# Reshaping a minibinder for 7,8-dihydroneopterin aldolase

The target is 7,8-dihydroneopterin aldolase from Oceanospirillaceae.

Target sequence: MDKTFIRDLKVHAIIGVYDFERKHAQPLSFDIEMTSDLTKAGESDDLNYAINYAAVSQDVIDLTKSLKPQLIERLADAVAAMILEKYQPESVTIRISKPDAVAAASAVGVEITRSKNSQR

Starting binder sequence: GVREAIRELRDEAVRRLRERLGRAGEYLEKIIQFIFAYILWEYDNNPELRREIDRAYAEGPEALERRVREIYARFYRERVLR

Predicted structure:
């Protein structure tokens, strides 16, 4: 299945449980893959058959800043649900990373995959 | 490079804290990680700070550590105490 993707979408947002985390934004990075059949978009050159990755990117930023989640798992679930509902891909894979958040690691995070038939 | 040198300073600070305090230092360790994540974010997104750090890096490891320590103290006051 073909993919439309966004790599390293940087968002500075509230996440976590500690008092200082509730007051000041932290760096987050999203990697997003949306599966769909791109044949018609490719044959027609018609935007109506493609996933608008610029719009997806802005919606992800807006949701992340408004949700102010404690857990990256919660954020991943919410973003996946929004993308499935609004953009209707066959599936979406969301990786959320906290770059430089844990000593000795370049990033820590979660990666989830959701599809129309496995939305939970 | 410069980013790796900053990460090494963070890792050393966390290591020393763990040696001194063990689990009692868990909250302070989170603060160190929080502030260094912000330093690295600002390095990528704040040209004035980037030039400041790059100059210290070019001067050598002791200059870099001193300058990063100064930046850390400022961000601690701004983002942890406020």
């Amino acid at each position: 299945m073909d993919k439309t993707f966004i790599r390293d979408l940087k968002v500075h947002a509230i996440i976590g449980v500690y008092d200082f985390e509730r007051k000041h934004a932290q760096p987050l990075s999203f990697d997003i893959e949306m599966t769909s059949d791109l044949t018609k978009a490719g044959e027609s050159d018609d935007l109506n058959y493609a996933i608008n990755y610029a719009a997806v990117s802005q919606d992800v930023i807006d949701l992340t800043k408004s949700l102010k989640p404690q857990l990256i798992e919660r954020l991943a679930d919410a973003v996946a649900a929004m993308i499935l509902e609004k953009y209707q891909p066959e599936s979406v894979t969301i990786r959320i990373s906290k770059p430089d958040a844990v000593a000795a690691a370049s990033a820590v995070g979660v990666e989830i995959t959701r599809s129309k038939n496995s939305q939970r | 490079g410069v980013r790796e040198a900053i990460r090494e300073l963070r890792d050393e600070a966390v290591r020393r804290l763990r040696e001194r305090l063990g689990r009692a230092g868990e909250y302070l360790e989170k603060i160190i990680q929080f502030i260094f994540a912000y330093i690295l974010w600002e390095y990528d997104n704040n040209p004035e700070l980037r030039r400041e750090i790059d100059r210290a890096y070019a001067e050598g490891p002791e200059a870099l550590e001193r300058r990063v320590r100064e930046i850390y103290a400022r961000f601690y006051r701004e983002r942890v105490l406020r």

All structures and outcomes here are computed predictions, and none has been checked by experiment.

## 1. Tyr38→Asn and Ala73→Arg

Binder Tyr38, on helix 2, rests against target His12, while Ala73, on helix 4, has no lasting target contact. What happens with Tyr38→Asn and Ala73→Arg together?

The pair is expected to enhance affinity greatly, and this design becomes the current lead. Asn38 hydrogen-bonds to target His12 and the backbone of Ala25, while Arg73 finds no steady partner. Binder Arg10 trades its hydrogen bond to the target Asp100 backbone for a salt bridge. The new amide is a plausible cause, but this step cannot separate the substitutions.

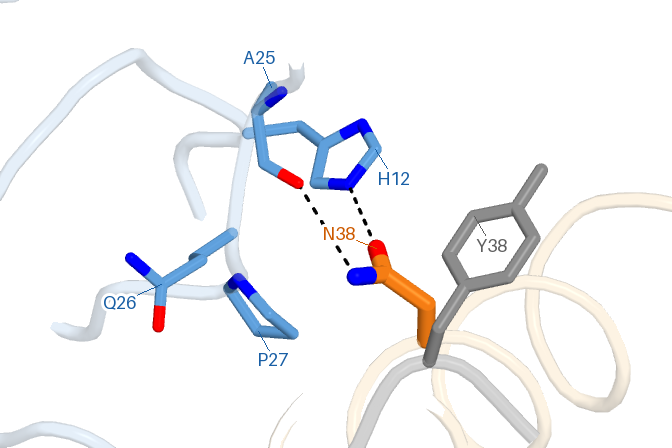
Tyr38→Asn beside target His12, Ala25, Gln26 and Pro27, with the old side chain gray, the new one orange and target residues blue. These views use one predicted model apiece and draw its polar contacts as dashes; only those that persist from model to model count as bonds in the text.

## 2. Asn38→Ser

Binder Asn38 now links target His12 and Ala25. What does the smaller polar side chain of Asn38→Ser do?

It is expected to reduce affinity, so Asn38 stays. Ser38 makes no stable target contact, probably because its hydroxyl falls short of the partners that the amide reaches.

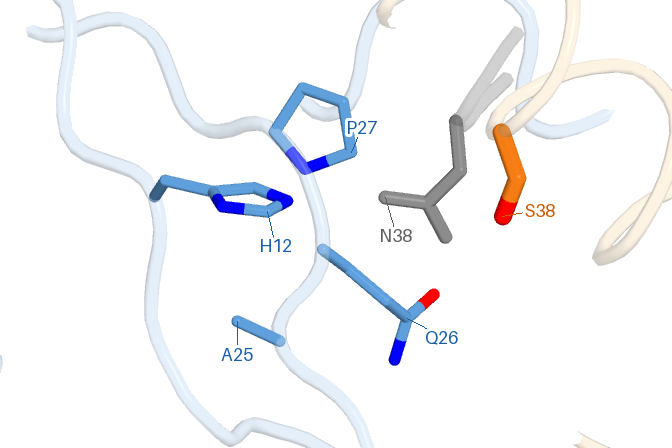
Asn38→Ser with target His12, Ala25, Gln26 and Pro27.

## 3. Trp41→Tyr

On binder helix 2, Trp41 lies across the target strand residues Lys10, Val11, His12 and Pro27. How does another aromatic residue fare in Trp41→Tyr?

Affinity is expected to fall, and the current lead keeps Trp41. Tyrosine retains target His12 and Pro27 but loses Lys10 and Val11, suggesting that this surface needs the breadth of tryptophan's fused rings.

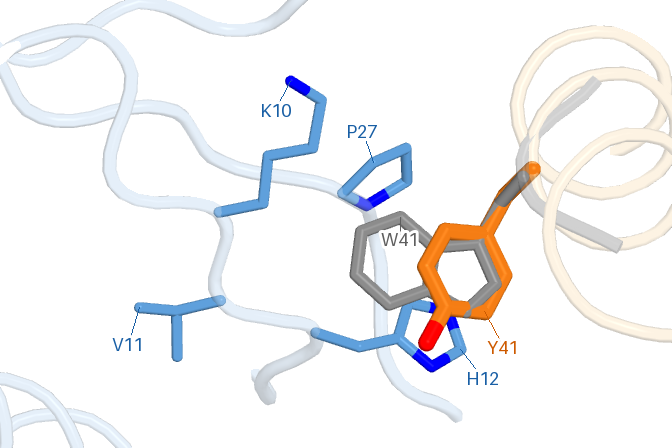
Trp41→Tyr against target Lys10, Val11, His12 and Pro27.

## 4. Arg7→Leu and Arg10→Tyr

Arg7 and Arg10, on binder helix 1, form salt bridges with target Asp100, and Arg10 also touches target Ala103. What follows from Arg7→Leu with Arg10→Tyr?

This step is expected to reduce affinity sharply, and the arginines stay. No reliable bound arrangement emerges, so new contacts cannot be described. Removing positive charge opposite the target's carboxylate is a likely cause, though each substitution's share is unknown.

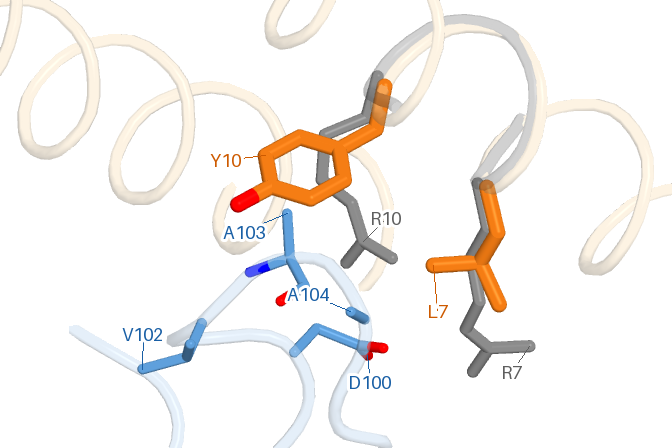
Arg7→Leu and Arg10→Tyr laid onto the earlier design's pose, near target Asp100, Val102, Ala103 and Ala104.

## 5. Arg79→His

Binder Arg79, on helix 4, leans on His24 in a target loop. What does Arg79→His make of that contact?

The substitution is expected to enhance affinity and joins the current lead. His79 keeps the packing and adds a hydrogen bond to target His24, while binder Val80 now meets target Phe20. A compact ring that can donate or accept a hydrogen bond may seat this helix better than a long, flexible arginine.

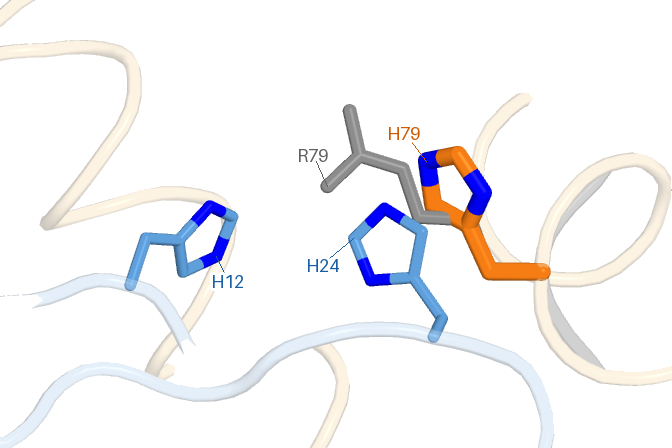
Arg79→His with target His12 and His24.

## 6. Arg82→Tyr

The binder ends in a loop, where Arg82 only grazes target Lys23. Does Arg82→Tyr matter there?

It is expected to reduce affinity and is dropped. Tyr82 has no steady target partner. Binder Tyr76 and Glu78 pick up target His24, and binder Arg3 pairs with target Asp100, but helix 2 loses some packing against target Lys10, Pro27 and Ala101. These mixed changes do not clearly explain the result.

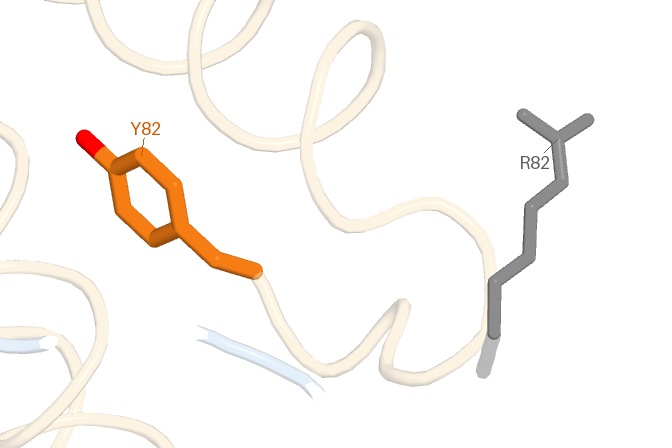
Arg82→Tyr with the old binder laid onto the new pose and no target residue near enough to draw.

## 7. Arg7→Phe

Binder Arg7 pairs its charge with target Asp100. With Arg10 left in place, what is the effect of Arg7→Phe?

A large reduction in affinity is expected, so Arg7 remains. Phe7 makes no lasting target contact, and binder Arg10 lets go of target Ala103. A neutral ring cannot replace the salt bridge, and the neighbouring arginine apparently cannot compensate.

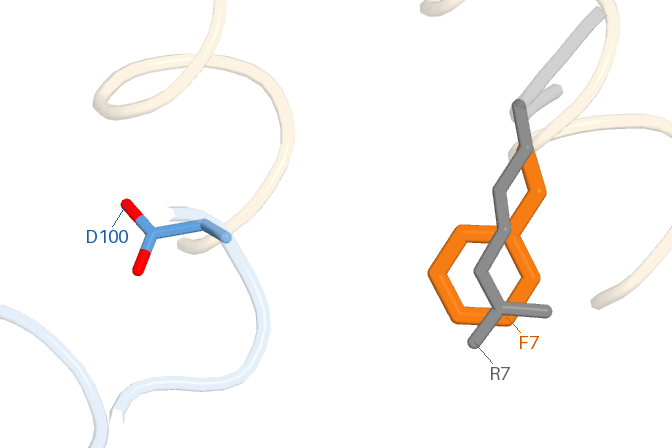
Arg7→Phe near target Asp100.

## 8. Arg3→Asn and Gln33→Leu

Arg3, on binder helix 1, just brushes target Asp100. Gln33, on helix 2, lies along target Ala101, Val102 and Ala103 and hydrogen-bonds to the Ala103 backbone. Where do Arg3→Asn and Gln33→Leu leave us?

Expected affinity is about the same, and the current lead stands. Asn3 has no steady contact, and Leu33 touches only target Ala103, without the hydrogen bond. The contacts do not explain this tolerance, although leucine may be cheaper to remove from water than an amide.

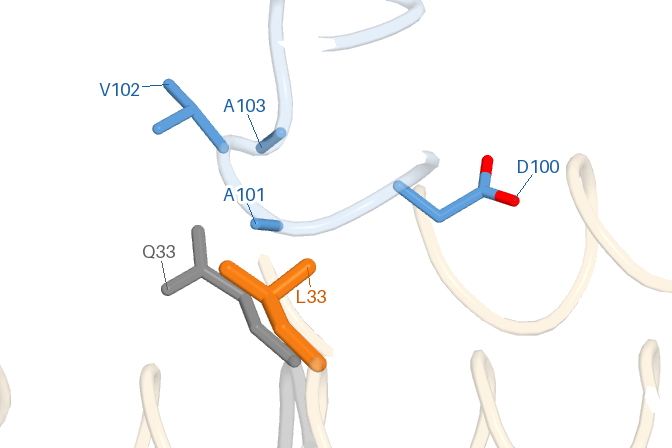
Gln33→Leu beside target Asp100, Ala101, Val102 and Ala103.

## 9. Leu40→Arg

Leu40, on binder helix 2, sits against target Asp100. What happens when Leu40→Arg brings another positive charge to that acid?

The substitution is expected to reduce affinity greatly, and Leu40 is kept. Arg40 hardly meets target Asp100, binder Arg7 loses its salt bridge, and binder Gln33 loses target Ala103. The added arginine may crowd or repel those already there, so a nearby opposite charge is no guarantee of a gain.

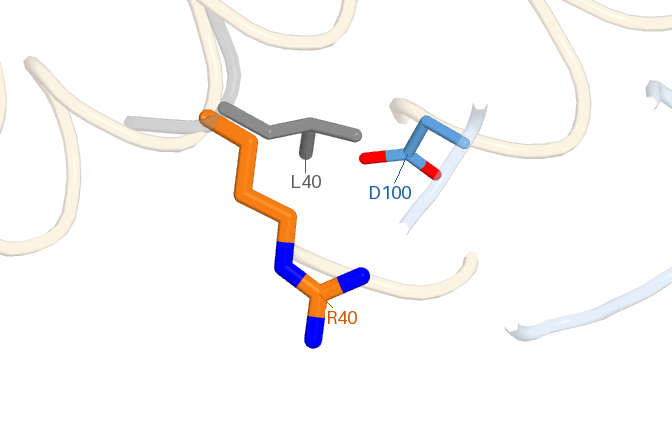
Leu40→Arg next to target Asp100.

## 10. Asn38→Gln

Binder Asn38 hydrogen-bonds to target His12 and the Ala25 backbone. How does the same amide, one methylene farther out, behave in Asn38→Gln?

Affinity is expected to drop steeply, leaving the current lead unchanged. Gln38 still bonds to target His12 but misses Ala25, and binder Phe34 and Ala37 lose target His24 and Pro27, respectively. Taken with serine, this suggests that the site demands a particular reach.

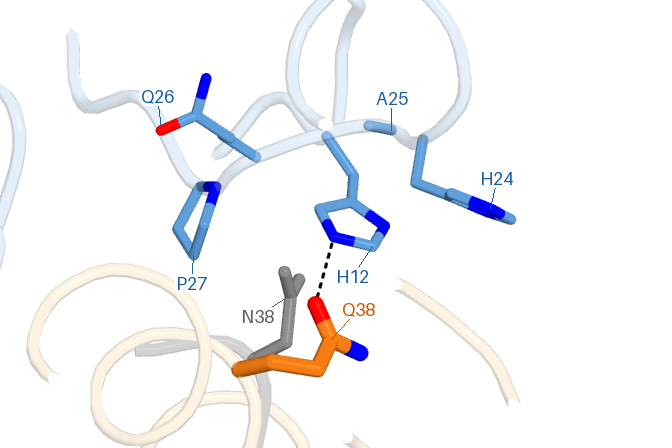
Asn38→Gln among target His12, His24, Ala25, Gln26 and Pro27.

## 11. Tyr27→Phe and Arg82→Ser

Tyr27, on binder helix 2, nestles against target Tyr18 and Phe20, while the binder's terminal Arg82 skims target Lys23. What comes of Tyr27→Phe with Arg82→Ser?

The pair is expected to leave affinity essentially unchanged and is not carried forward. Phe27 keeps the same aromatic partners, and Ser82 remains marginal. The ring at position 27 seems to matter more than its hydroxyl.

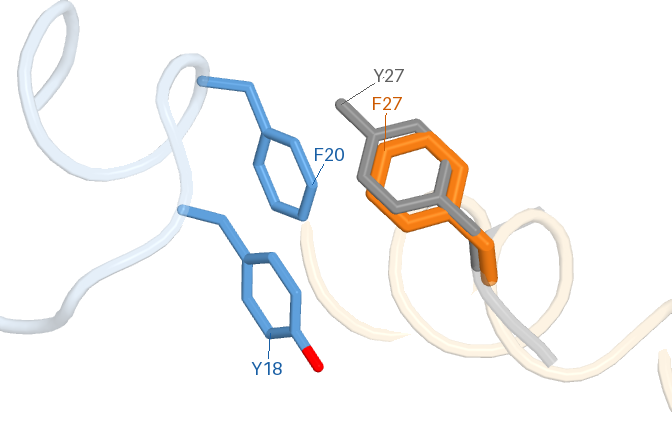
Tyr27→Phe against target Tyr18 and Phe20.

## 12. Tyr27→Asp and Asn38→Gln

Binder Tyr27 contacts target Tyr18 and Phe20, and binder Asn38 bonds to target His12 and Ala25. What if Tyr27→Asp accompanies Asn38→Gln?

Together they are expected to reduce affinity severely, and neither is kept. The binder can no longer be placed on the target with confidence. A small charged residue probably suits the aromatic patch poorly, but Gln38 was already very costly alone, so the aspartate's part is uncertain.

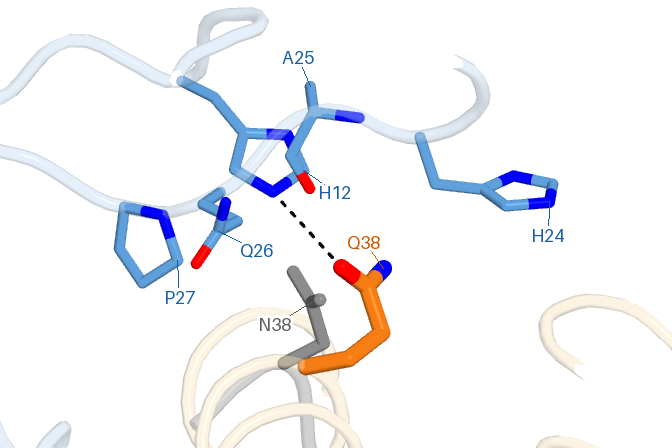
Asn38→Gln, from this pair, with target His12, His24, Ala25, Gln26 and Pro27.

## 13. Asp11→Glu

Asp11, on binder helix 1, scarcely reaches target Ala103. What does the extra length of Asp11→Glu bring?

It is expected to reduce affinity, so Asp11 stays. Glu11 does settle against target Ala103, but binder Gln33 loses its hydrogen bond there and binder Ala37 loses target Asp100. Pressing an acidic side chain against a nonpolar one may offer little while disturbing the surrounding fit.

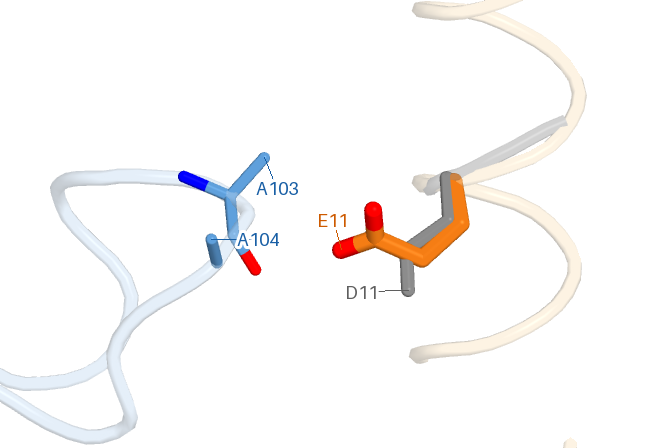
Asp11→Glu beside target Ala103 and Ala104.

## 14. Ala37→Ile

Ala37, on binder helix 2, touches target Pro27 and Asp100. How does the interface respond to the added hydrophobic bulk of Ala37→Ile?

Expected affinity falls greatly, and alanine is retained. Ile37 keeps those partners and adds target Pro99, yet binder Gln33 loses target Ala101, Val102 and its hydrogen bond to Ala103. Similar losses were tolerated in step 8, so they may be a symptom, with the branched side chain wedging into too tight a space.

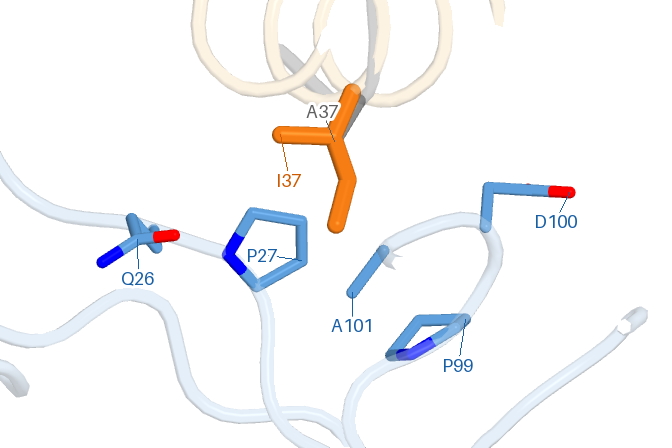
Ala37→Ile among target Gln26, Pro27, Pro99, Asp100 and Ala101.

## 15. Asn38→Arg

Binder Asn38 spans target His12 and the Ala25 backbone. Arginine also donates hydrogen bonds, so what should we expect from Asn38→Arg?

This substitution is expected to reduce affinity drastically and is discarded. There is no trustworthy bound structure from which to read contacts. Arginine is probably too long for the site, and its side chain cannot accept a hydrogen bond as an amide can.

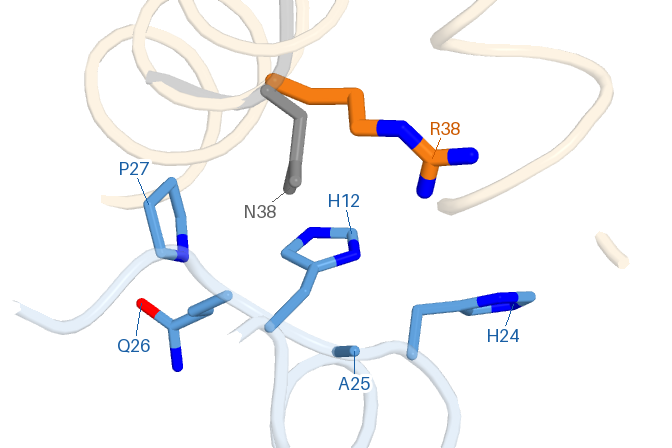
Asn38→Arg with target His12, His24, Ala25, Gln26 and Pro27.

## 16. Arg10→Val and Trp41→Phe

Binder Arg10 forms a salt bridge with target Asp100, touches Ala103 and hydrogen-bonds to its backbone. Binder Trp41 covers target Lys10, Val11, His12 and Pro27. What do Arg10→Val and Trp41→Phe do together?

They are expected to reduce affinity greatly, and the current lead holds. Val10 keeps only its packing against target Ala103, while Phe41, like tyrosine earlier, reaches just target His12 and Pro27. Binder Arg3 picks up target Asp100, apparently without making up the loss. The missing charge and the smaller ring may each contribute.

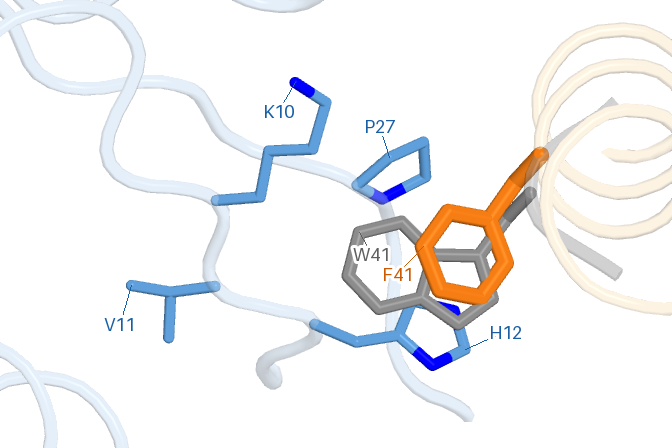
Trp41→Phe against target Lys10, Val11, His12 and Pro27.

## What this target wants from a binder

The best design overall comes from step 5. It carries Tyr38→Asn, Ala73→Arg and Arg79→His, which together are expected to enhance affinity greatly over the start.

Final binder sequence: GVREAIRELRDEAVRRLRERLGRAGEYLEKIIQFIFANILWEYDNNPELRREIDRAYAEGPEALERRVREIYRRFYREHVLR

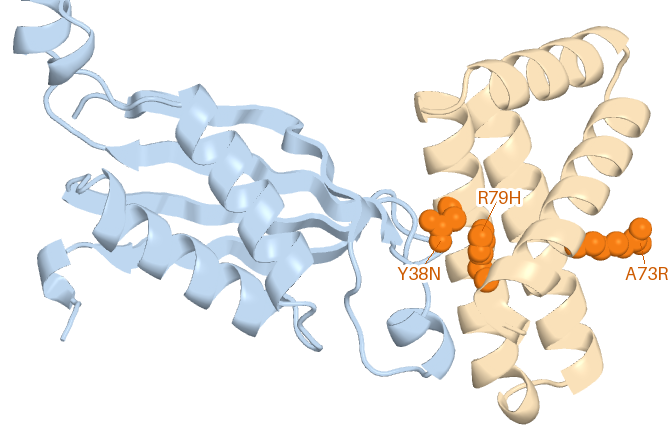
The whole final complex, with the target pale blue, the binder pale orange and the side chains that differ from the start as orange spheres.

The predictions favor an interface built around binder helix 2. Position 38 calls for asparagine, whose amide reaches target His12 and the Ala25 backbone, and position 41 for tryptophan, broad enough to cover the neighbouring strands. A small alanine at 37 and a neutral leucine at 40 fit beside target Asp100. The target's Tyr18 and Phe20 patch is met by an aromatic ring at binder position 27, along with binder Lys30, Ile31 and Phe34, which were never varied.

On the other helices, the predictions favor arginines at binder positions 7 and 10 facing target Asp100, although only Arg7 was tested alone, and histidine at 79 facing target His24. Binder Gln33 appears more replaceable than its contacts suggest, and Arg73 has no demonstrated role.

In the binder, they argue against shorter or longer side chains at 38, smaller rings at 41, bulk at 37, positive charge at 40, loss of charge at 7, glutamate at 11 and tyrosine at 82.